Scientist: The target is the bacterial ribonuclease VapC: MNIILLDTNIVSFLYKGDSRAKQYASYLQGQRLAISFMTVAELYQWAAVRRWGAGRKKQLEESLKANYIILAFNIELCQIWREIRAVRRARGKPISPQDAWIAATALQYKLPLVTHNPADFEDIQNLEVITAVS

The starting nanobody, numbered sequentially along its chain, is: QVQLQESGGGLVQPGGSLRLSCAASGFTLRNNNMYWVRQAPEKGLEWVSVIFFGGDFTYYADSVKGRFTVSRDNAKNTLYLQMNSLKPEDAAQYYCAKINAGNFPDDSIVRGQGTQVTVSS

Computed backbone of the complex, before any changes:
């Protein structure tokens, strides 16, 4: 049983029951699922924008803790994050801070990243990307 | 205490049906990805199906697709596996399971004692 890191869009598809989740089920079944702290923050931002009440937010927290290894930041991660962003800026293809945190997490823990937006993670050395997008 | 208890196994003829149940206690079943796995004698564990938390999206192993249906009743905190058109190769000990999201890199599968399914003419 291996560990794989999920981008925020994959977690969102699963949570909402989005039909695109079907494209990823074969990659996910039987695996331990991990998410970055940044994915947790993005999901809470999504809940805030939709004005979820305290009970619904608590249920989200409990579900994330139950189903995902949540990978926190650390000093080494910050260095990886900066390097990713510096390389992408130098190539004229800036990466968002959020995506850089997710990519840095995958690199630090040597995990493949499952995403529906593979273009966002182009040109990141040693990052293995799994996607159903052709 | 997290506990899972499977039931509903038994002996059926080929082409028959069974419905397995998994009573969960110590956690909210709706908030967890839940799995059915099986183990035949002298074989490893085979993942049969999953139901994901939130949207109740389901996925099945190719060997059971179209014949088995996973579902849950959140009011009863119970997971089900409806098994139709049973074949001799479906004979196994069946377990419901959840994967603990423990501290990385620890692995942990929580499962019950299992329930035996036997398919013979």
């Amino acid at each position: 049983m291996n560990i794989i890191l999920l981008d925020t869009n994959i977690v969102s598809f699963l949570y909402k029951g989005d039909s695109r989740a079907k494209q990823y089920a074969s990659y996910l079944q039987g695996q331990r699922l991990a998410i970055s702290f940044m994915t947790v923050a993005e999901l809470y931002q999504w809940a805030a924008v939709r004005r979820w009440g305290a009970g619904r937010k608590k249920q989200l927290e409990e579900s994330l803790k139950a189903n995902y290894i949540i990978l926190a930041f650390n000093i080494e991660l910050c260095q990886i994050w900066r390097e990713i962003r510096a390389v992408r800026r130098a190539r004229g293809k800036p990466i968002s801070p959020q995506d850089a945190w997710i990519a840095a997490t995958a690199l630090q823990y040597k995990l493949p990243l499952v995403t529906h937006n593979p273009a966002d993670f182009e040109d990141i050395q040693n990052l293995e990307v799994i996607t159903a997008v052709s | 205490q997290v506990q899972l208890q499977e039931s509903g196994g038994g002996l059926v003829q080929p082409g028959g049906s069974l419905r397995l149940s998994c009573a969960a206690s110590g956690f909210t079943l709706r908030n967890n990805n839940m799995y059915w796995v099986r183990q035949a004698p002298e074989k490893g564990l085979e993942w049969v199906s999953v139901i994901f938390f939130g949207g109740d999206f389901t996925y099945y192993a190719d060997s059971v697709k179209g014949r088995f249906t996973v579902s849950r009743d959140n009011a009863k905190n119970t997971l089900y596996l409806q098994m139709n058109s049973l074949k001799p190769e479906d004979a196994a000990q069946y377990y419901c399971a959840k994967i603990n999201a423990g501290n990385f890199p620890d692995d942990s599968i929580v499962r019950g004692q299992g329930t035996q399914v036997t398919v013979s003419s």

All structures and binding outcomes here are computed, not measured.

The first variant changes the binder's phenylalanine 57 to glutamate, isoleucine 99 to tyrosine, asparagine 100 to glutamate and isoleucine 109 to tyrosine. Phe57 rests on the target's Ala21, Lys22 and Ala25, both isoleucines touch its Met1, and Asn100 grazes its Arg32. What is your verdict: a help, a hindrance, or neither?

Colleague: A large hindrance to predicted binding. No reliable bound arrangement emerges, so there are no new contacts to interpret. Putting a charge where a ring covers a target helix may be costly, but any of the edits could be responsible.

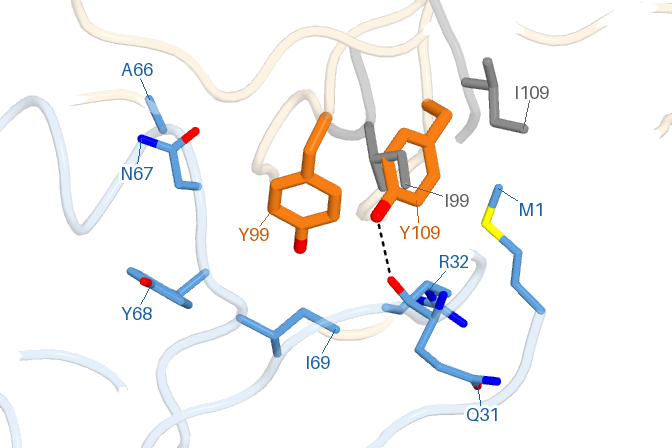
Isoleucine 99 to tyrosine and isoleucine 109 to tyrosine near target Met1 and Arg32, with old side chains gray, new ones orange and target residues blue. Throughout, dashed lines are the polar contacts of just the one model drawn; only those that persist from model to model count as bonds in the text.

Scientist: How do asparagine 31 to isoleucine in CDR1 and phenylalanine 104 to isoleucine in CDR3 look? Asn31 hydrogen-bonds to target Gln59 and Ser63, while Phe104 lies against target Ile3, Ile69, Leu71 and Tyr109.

Colleague: Promising: predicted binding improves, and this becomes the baseline. Ile31 lies against target Glu62 and Ser63, keeping a backbone hydrogen bond to Asn67, while Ile104 touches only target Ile3 and Ile69. Nonpolar packing at 31 may be worth more than hydrogen bonds that compete with water, though neither edit is tested alone.

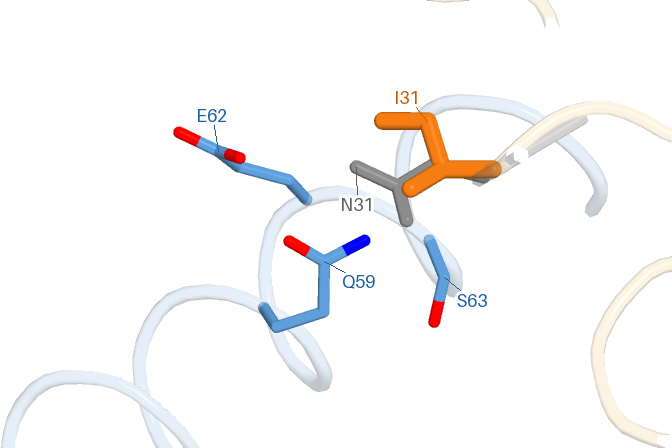
Asparagine 31 to isoleucine beside target Gln59, Glu62 and Ser63.

Scientist: Take glycine 54 to tyrosine, isoleucine 99 to leucine, alanine 101 to glutamate and glycine 102 to isoleucine. Gly54 skims the target's Tyr15, Ile99 touches its Met1, Gly30 and Arg32, Ala101 meets its Asn67 and Tyr68, and Gly102 has a backbone hydrogen bond to its Arg32. Would these help or hurt?

Colleague: Hurt, and badly, in the prediction. The binder has no dependable placement. Enlarging three small residues so near the target may simply crowd the interface.

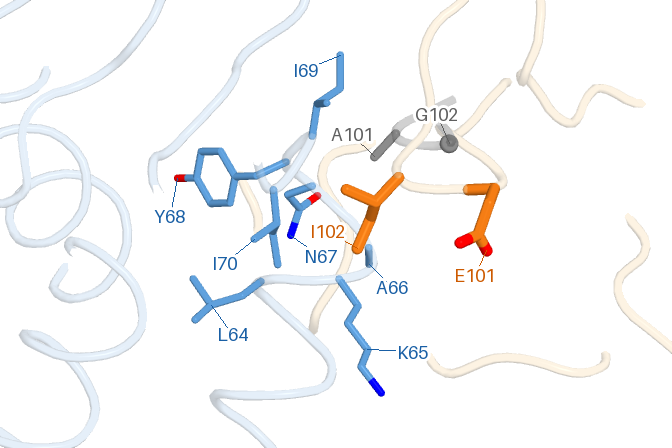
Glycine 102 to isoleucine and alanine 101 to glutamate along target Leu64 through Ile70.

Scientist: Do isoleucine 31 to leucine, glycine 54 to phenylalanine, tyrosine 59 to methionine and isoleucine 109 to tryptophan disrupt association? At present Ile31 meets the target's Glu62 and Ser63, Gly54 skims its Tyr15, Tyr59 covers its Ala25, Ser26 and Gln29, and Ile109 touches its Met1.

Colleague: Yes, modelled association is severely disrupted. Phe54 reaches target Leu14 and Tyr15, and Trp109 keeps target Met1, but Leu31 loses target Ser63 and Met59 loses target Ser26. The added aromatic bulk may not compensate for a poorer fit along the helices.

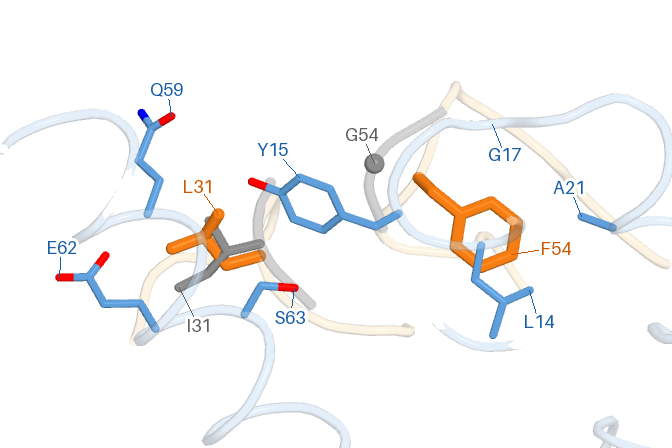
Isoleucine 31 to leucine and glycine 54 to phenylalanine with target Leu14, Tyr15, Glu62 and Ser63.

Scientist: What is your verdict on glycine 55 to serine? This CDR2 glycine only brushes target Leu14 through Gly17.

Colleague: A large help to predicted binding, so Ser55 joins the baseline. It hydrogen-bonds to the backbone of target Leu14 and Gly17, pairs backbone to backbone with Tyr15, and touches Lys16. Its small hydroxyl side chain probably suits the exposed backbone groups where this helix ends.

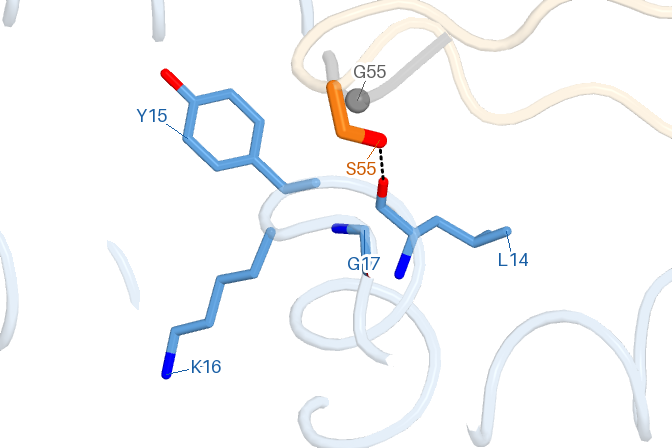
Glycine 55 to serine beside target Leu14, Tyr15, Lys16 and Gly17.

Scientist: Consider arginine 30 to isoleucine, serine 55 to threonine, isoleucine 104 to arginine and serine 108 to arginine. Ser55 makes those bonds, Arg30 hydrogen-bonds to the target's Gln59, Ile104 contacts its Ile3 and Arg32, and Ser108 grazes its Met1. How does that look?

Colleague: Poor; computed binding deteriorates sharply. Thr55 loses the hydrogen bonds, Ile30 and Arg104 find no lasting partner, and Arg108 sits against target Arg32. Lost bonds and repulsion between the arginines could both contribute.

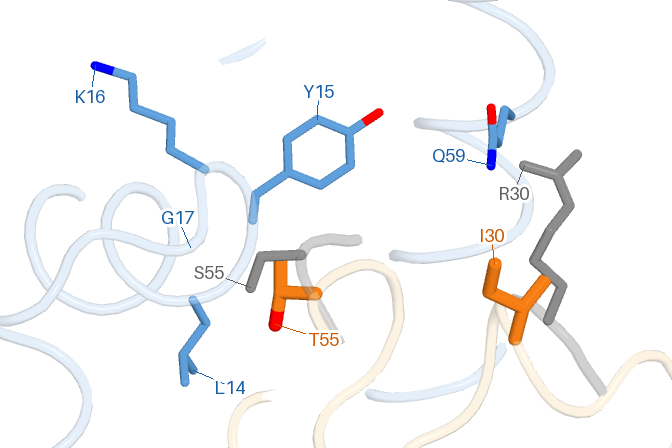
Serine 55 to threonine and arginine 30 to isoleucine with target Leu14 through Gly17 and Gln59.

Scientist: Would asparagine 33 to phenylalanine help or hurt? This CDR1 residue leans on target Asn67 and makes a backbone hydrogen bond to it.

Colleague: On this baseline, it is predicted to hurt greatly. Phe33 keeps that bond and touches target Leu33, Asn67 and Tyr68, while the binder's Phe53 loses the latter two. The rings may compete for one surface, but that exchange alone doesn't explain the drop.

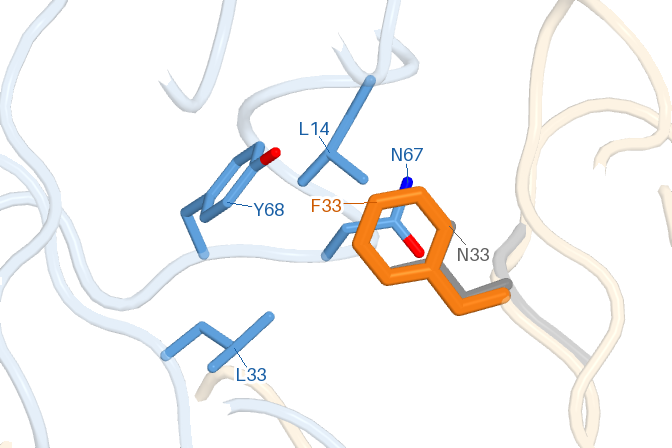
Asparagine 33 to phenylalanine among target Leu14, Leu33, Asn67 and Tyr68.

Scientist: Do serine 55 to threonine and aspartate 106 to tyrosine disrupt association? Ser55 bonds to the target's backbone, whereas Asp106 in CDR3 has no regular partner.

Colleague: Yes, predicted association is heavily disrupted. Thr55 merely touches target Gly17, and Tyr106 hardly reaches target Arg32. Both threonine variants lose serine's hydrogen bonds, suggesting that the extra methyl group keeps the hydroxyl from settling into place, although neither isolates that edit.

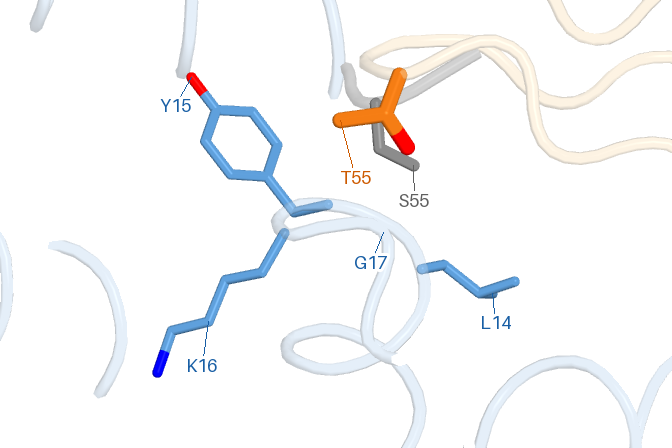
Serine 55 to threonine beside target Leu14 through Gly17.

Scientist: Could you give me your verdict on tyrosine 59 to phenylalanine? The CDR2 tyrosine lies across target Ala25, Ser26 and Gln29.

Colleague: A hindrance to modelled binding. Phe59 keeps target Ala25 but trades Ser26 and Gln29 for Leu14, Ala21 and Leu28. The hydroxyl may favor a useful position on the helix's more polar patch.

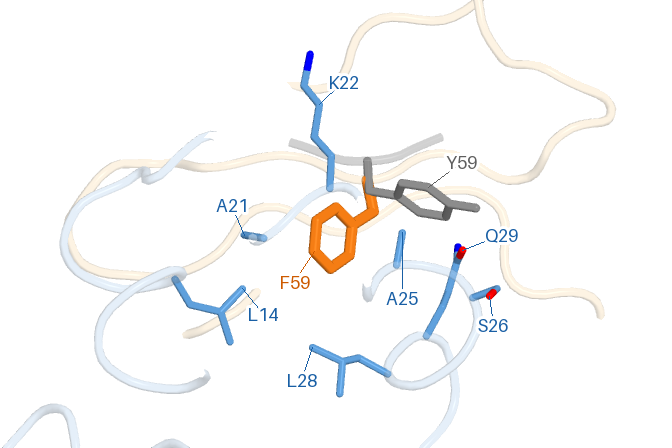
Tyrosine 59 to phenylalanine with target Leu14, Ala21, Ala25, Ser26, Leu28 and Gln29.

Scientist: How about serine 55 to aspartate, isoleucine 99 to leucine, alanine 101 to proline and aspartate 106 to threonine? Ser55 holds the target's backbone, Ile99 touches its Met1 and Gly30, Ala101 meets its Asn67 and Tyr68, and Asp106 is unengaged.

Colleague: Poor; expected binding falls steeply. Asp55 loses steady contact, Leu99 keeps only target Met1, and Gly102 loses its bond to target Arg32, although Pro101 adds target Ala66 and Ile69. One plausible cause is that a charged aspartate side chain cannot donate hydrogen bonds as serine does.

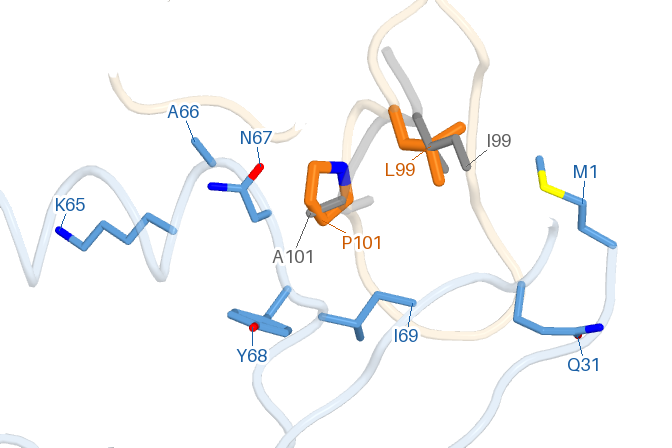
Alanine 101 to proline and isoleucine 99 to leucine near target Met1 and Lys65 through Ile69.

Scientist: Would asparagine 33 to threonine, lysine 98 to aspartate, asparagine 100 to glutamate and aspartate 107 to tyrosine help or hurt? Asn33 contacts target Asn67, Asn100 grazes target Arg32, and the other two have no stable contact.

Colleague: They are predicted to hurt severely. No trustworthy complex emerges, so contacts can't explain it. The new negative charges might alter how CDR3 folds.

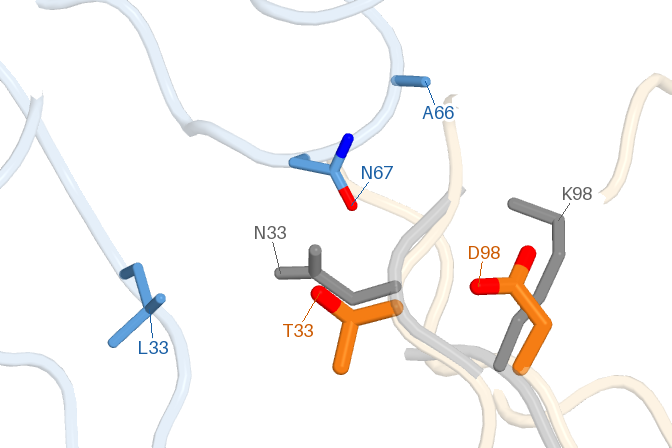
Asparagine 33 to threonine and lysine 98 to aspartate near target Leu33, Ala66 and Asn67.

Scientist: Does arginine 30 to histidine disrupt association? The CDR1 arginine hydrogen-bonds to target Gln59.

Colleague: Yes, computed association weakens. The shorter His30 scarcely reaches target Gln59. Whether the cost comes from the missing bond or from histidine itself is unclear.

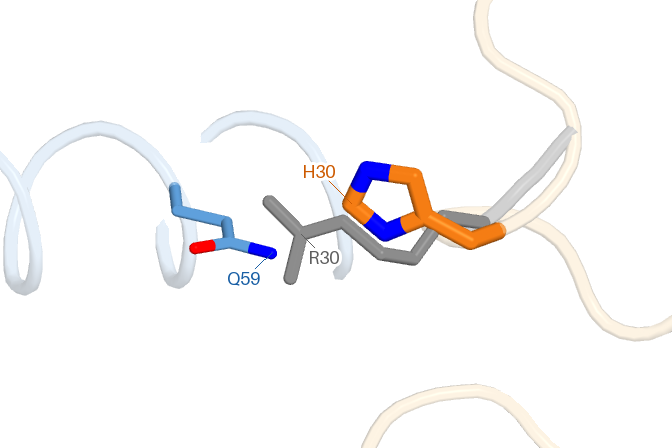
Arginine 30 to histidine beside target Gln59.

Scientist: And your verdict on arginine 30 to serine with alanine 101 to proline? Arg30 has that same bond, and Ala101 touches target Asn67 and Tyr68.

Colleague: Neither help nor hindrance, really: predicted binding is about the same, and the baseline stays. Ser30 loses target Gln59, while Pro101 adds target Ala66 and Ile69 and takes over Gly102's backbone bond to target Arg32. The effects may cancel, or both may be small.

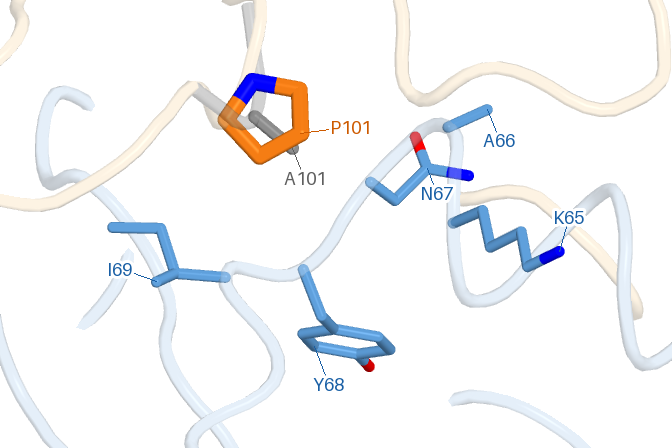
Alanine 101 to proline along target Lys65 through Ile69.

Scientist: How does arginine 30 to serine look with asparagine 32 to histidine? Arg30 reaches target Gln59, and Asn32 only skims target Ala66 and Asn67.

Colleague: Unremarkable, with modelled binding essentially unchanged, so neither is kept. His32 rests on target Ala66, and Ser30 again has no steady partner. The bond to target Gln59 therefore seems dispensable, at least alongside these other edits.

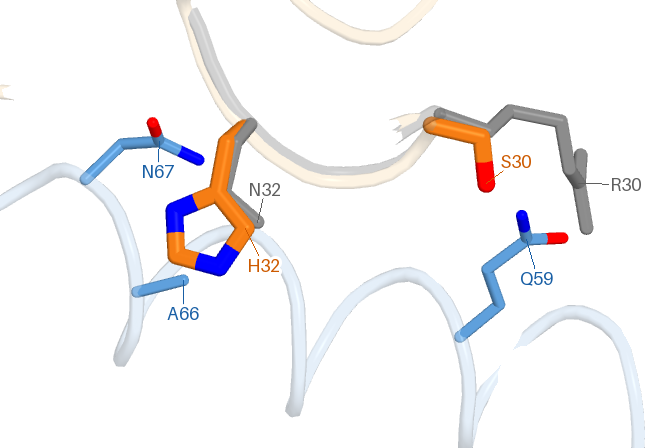
Asparagine 32 to histidine and arginine 30 to serine near target Gln59, Ala66 and Asn67.

Scientist: Take isoleucine 31 to asparagine, asparagine 32 to leucine, phenylalanine 52 to threonine and isoleucine 104 to tryptophan. Ile31 lies on the target's Gln59, Glu62 and Ser63, Asn32 skims its Ala66 and Asn67, Phe52 covers its Leu14, and Ile104 contacts its Ile3 and Arg32. Help or hurt?

Colleague: Hurt, by a wide predicted margin, and the binder's placement becomes uncertain. Replacing two hydrophobic contact residues with polar ones is a possible cause, but the edits can't be separated.

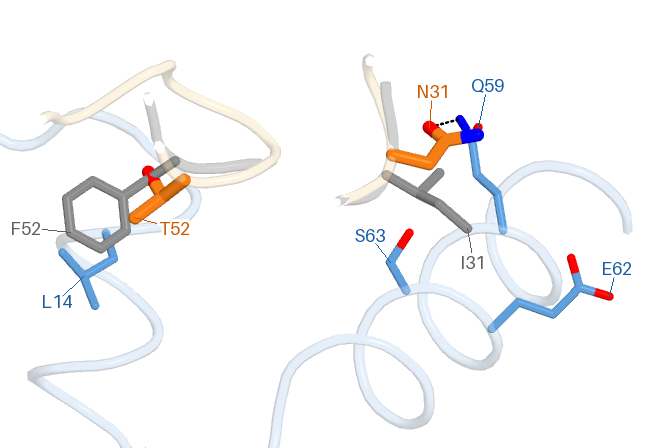
Isoleucine 31 to asparagine and phenylalanine 52 to threonine with target Leu14, Gln59, Glu62 and Ser63.

Scientist: Do asparagine 33 to phenylalanine, alanine 101 to serine, proline 105 to serine and aspartate 107 to threonine disrupt association? Asn33 contacts target Asn67, Ala101 touches target Asn67 and Tyr68, and the other two lack lasting contacts.

Colleague: No, predicted association is promoted, and this becomes the baseline. Phe33 nestles among target Leu14, Leu33, Asn67 and Tyr68, and Ser101 adds hydrogen bonds to the backbone of target Lys65 and Ala66. Ser105 and Thr107 only brush the target.

Phe33 alone is strongly unfavorable in the predictions, and the binder's Phe53 loses target Asn67 and Tyr68 in both variants, so that loss cannot be what separates them. The CDR3 edits may let the binder settle in a way that accommodates the ring, though no single one can take the credit.

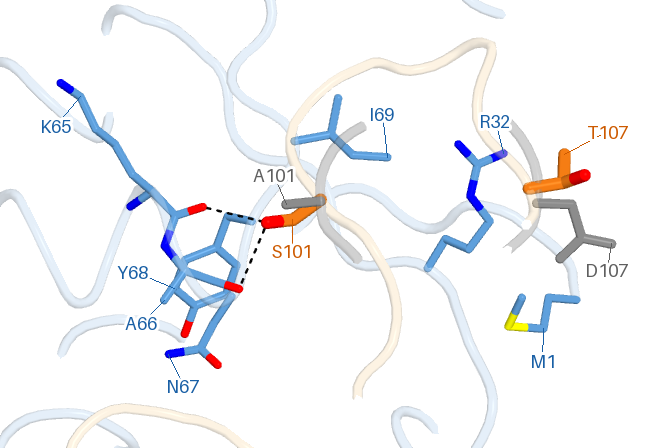
Alanine 101 to serine and aspartate 107 to threonine near target Met1, Arg32 and Lys65 through Ile69.

Scientist: Which design comes out best overall?

Colleague: That one, with far better predicted binding than the start. It carries Ile31, Phe33, Ser55, Ser101, Ile104, Ser105 and Thr107: QVQLQESGGGLVQPGGSLRLSCAASGFTLRINFMYWVRQAPEKGLEWVSVIFFGSDFTYYADSVKGRFTVSRDNAKNTLYLQMNSLKPEDAAQYYCAKINSGNISDTSIVRGQGTQVTVSS

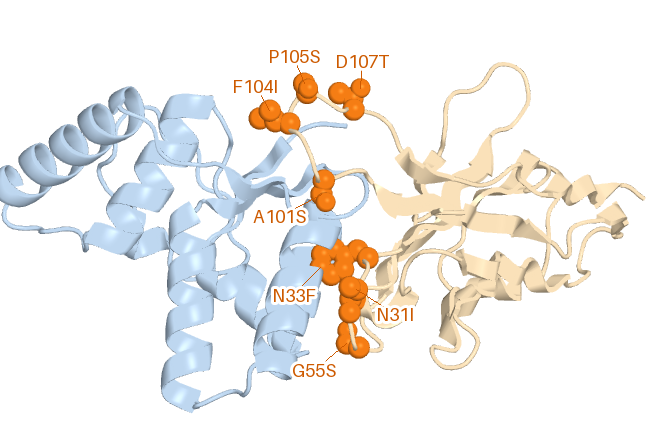
The whole final complex, with the target pale blue, the binder pale orange and side chains that differ from the start as orange spheres.

Scientist: So what does this target want from a binder?

Colleague: The predictions favor a broad hydrophobic and aromatic face. The binder's Phe52, Phe53, Phe57 and Tyr59 cover the target's helical surface between Leu14 and Leu28, and Ile31 meets target Glu62 and Ser63. The binder's Trp47, Ile99 and Ile109 gather around target Met1, Ile104 covers target Ile3 and Tyr109, and the CDR3 backbone hydrogen-bonds to target Arg32.

They also favor small hydroxyl side chains near exposed target backbone. Binder Ser55 gives the clearest single gain, although its hydrogen bonds aren't evident in the final complex. Binder Ser101 bonds to backbone there, but it and Phe33 are favored only as part of a combination with Ser105 and Thr107.

As single binder edits, the predictions disfavor phenylalanine at 33 or 59 and histidine at 30. Less certainly, since the evidence comes from grouped edits, they argue against threonine or aspartate at 55, bulk at 54 or 102, polar replacements at 52 or 57, added negative charge between 98 and 101, and positive charge beside target Arg32.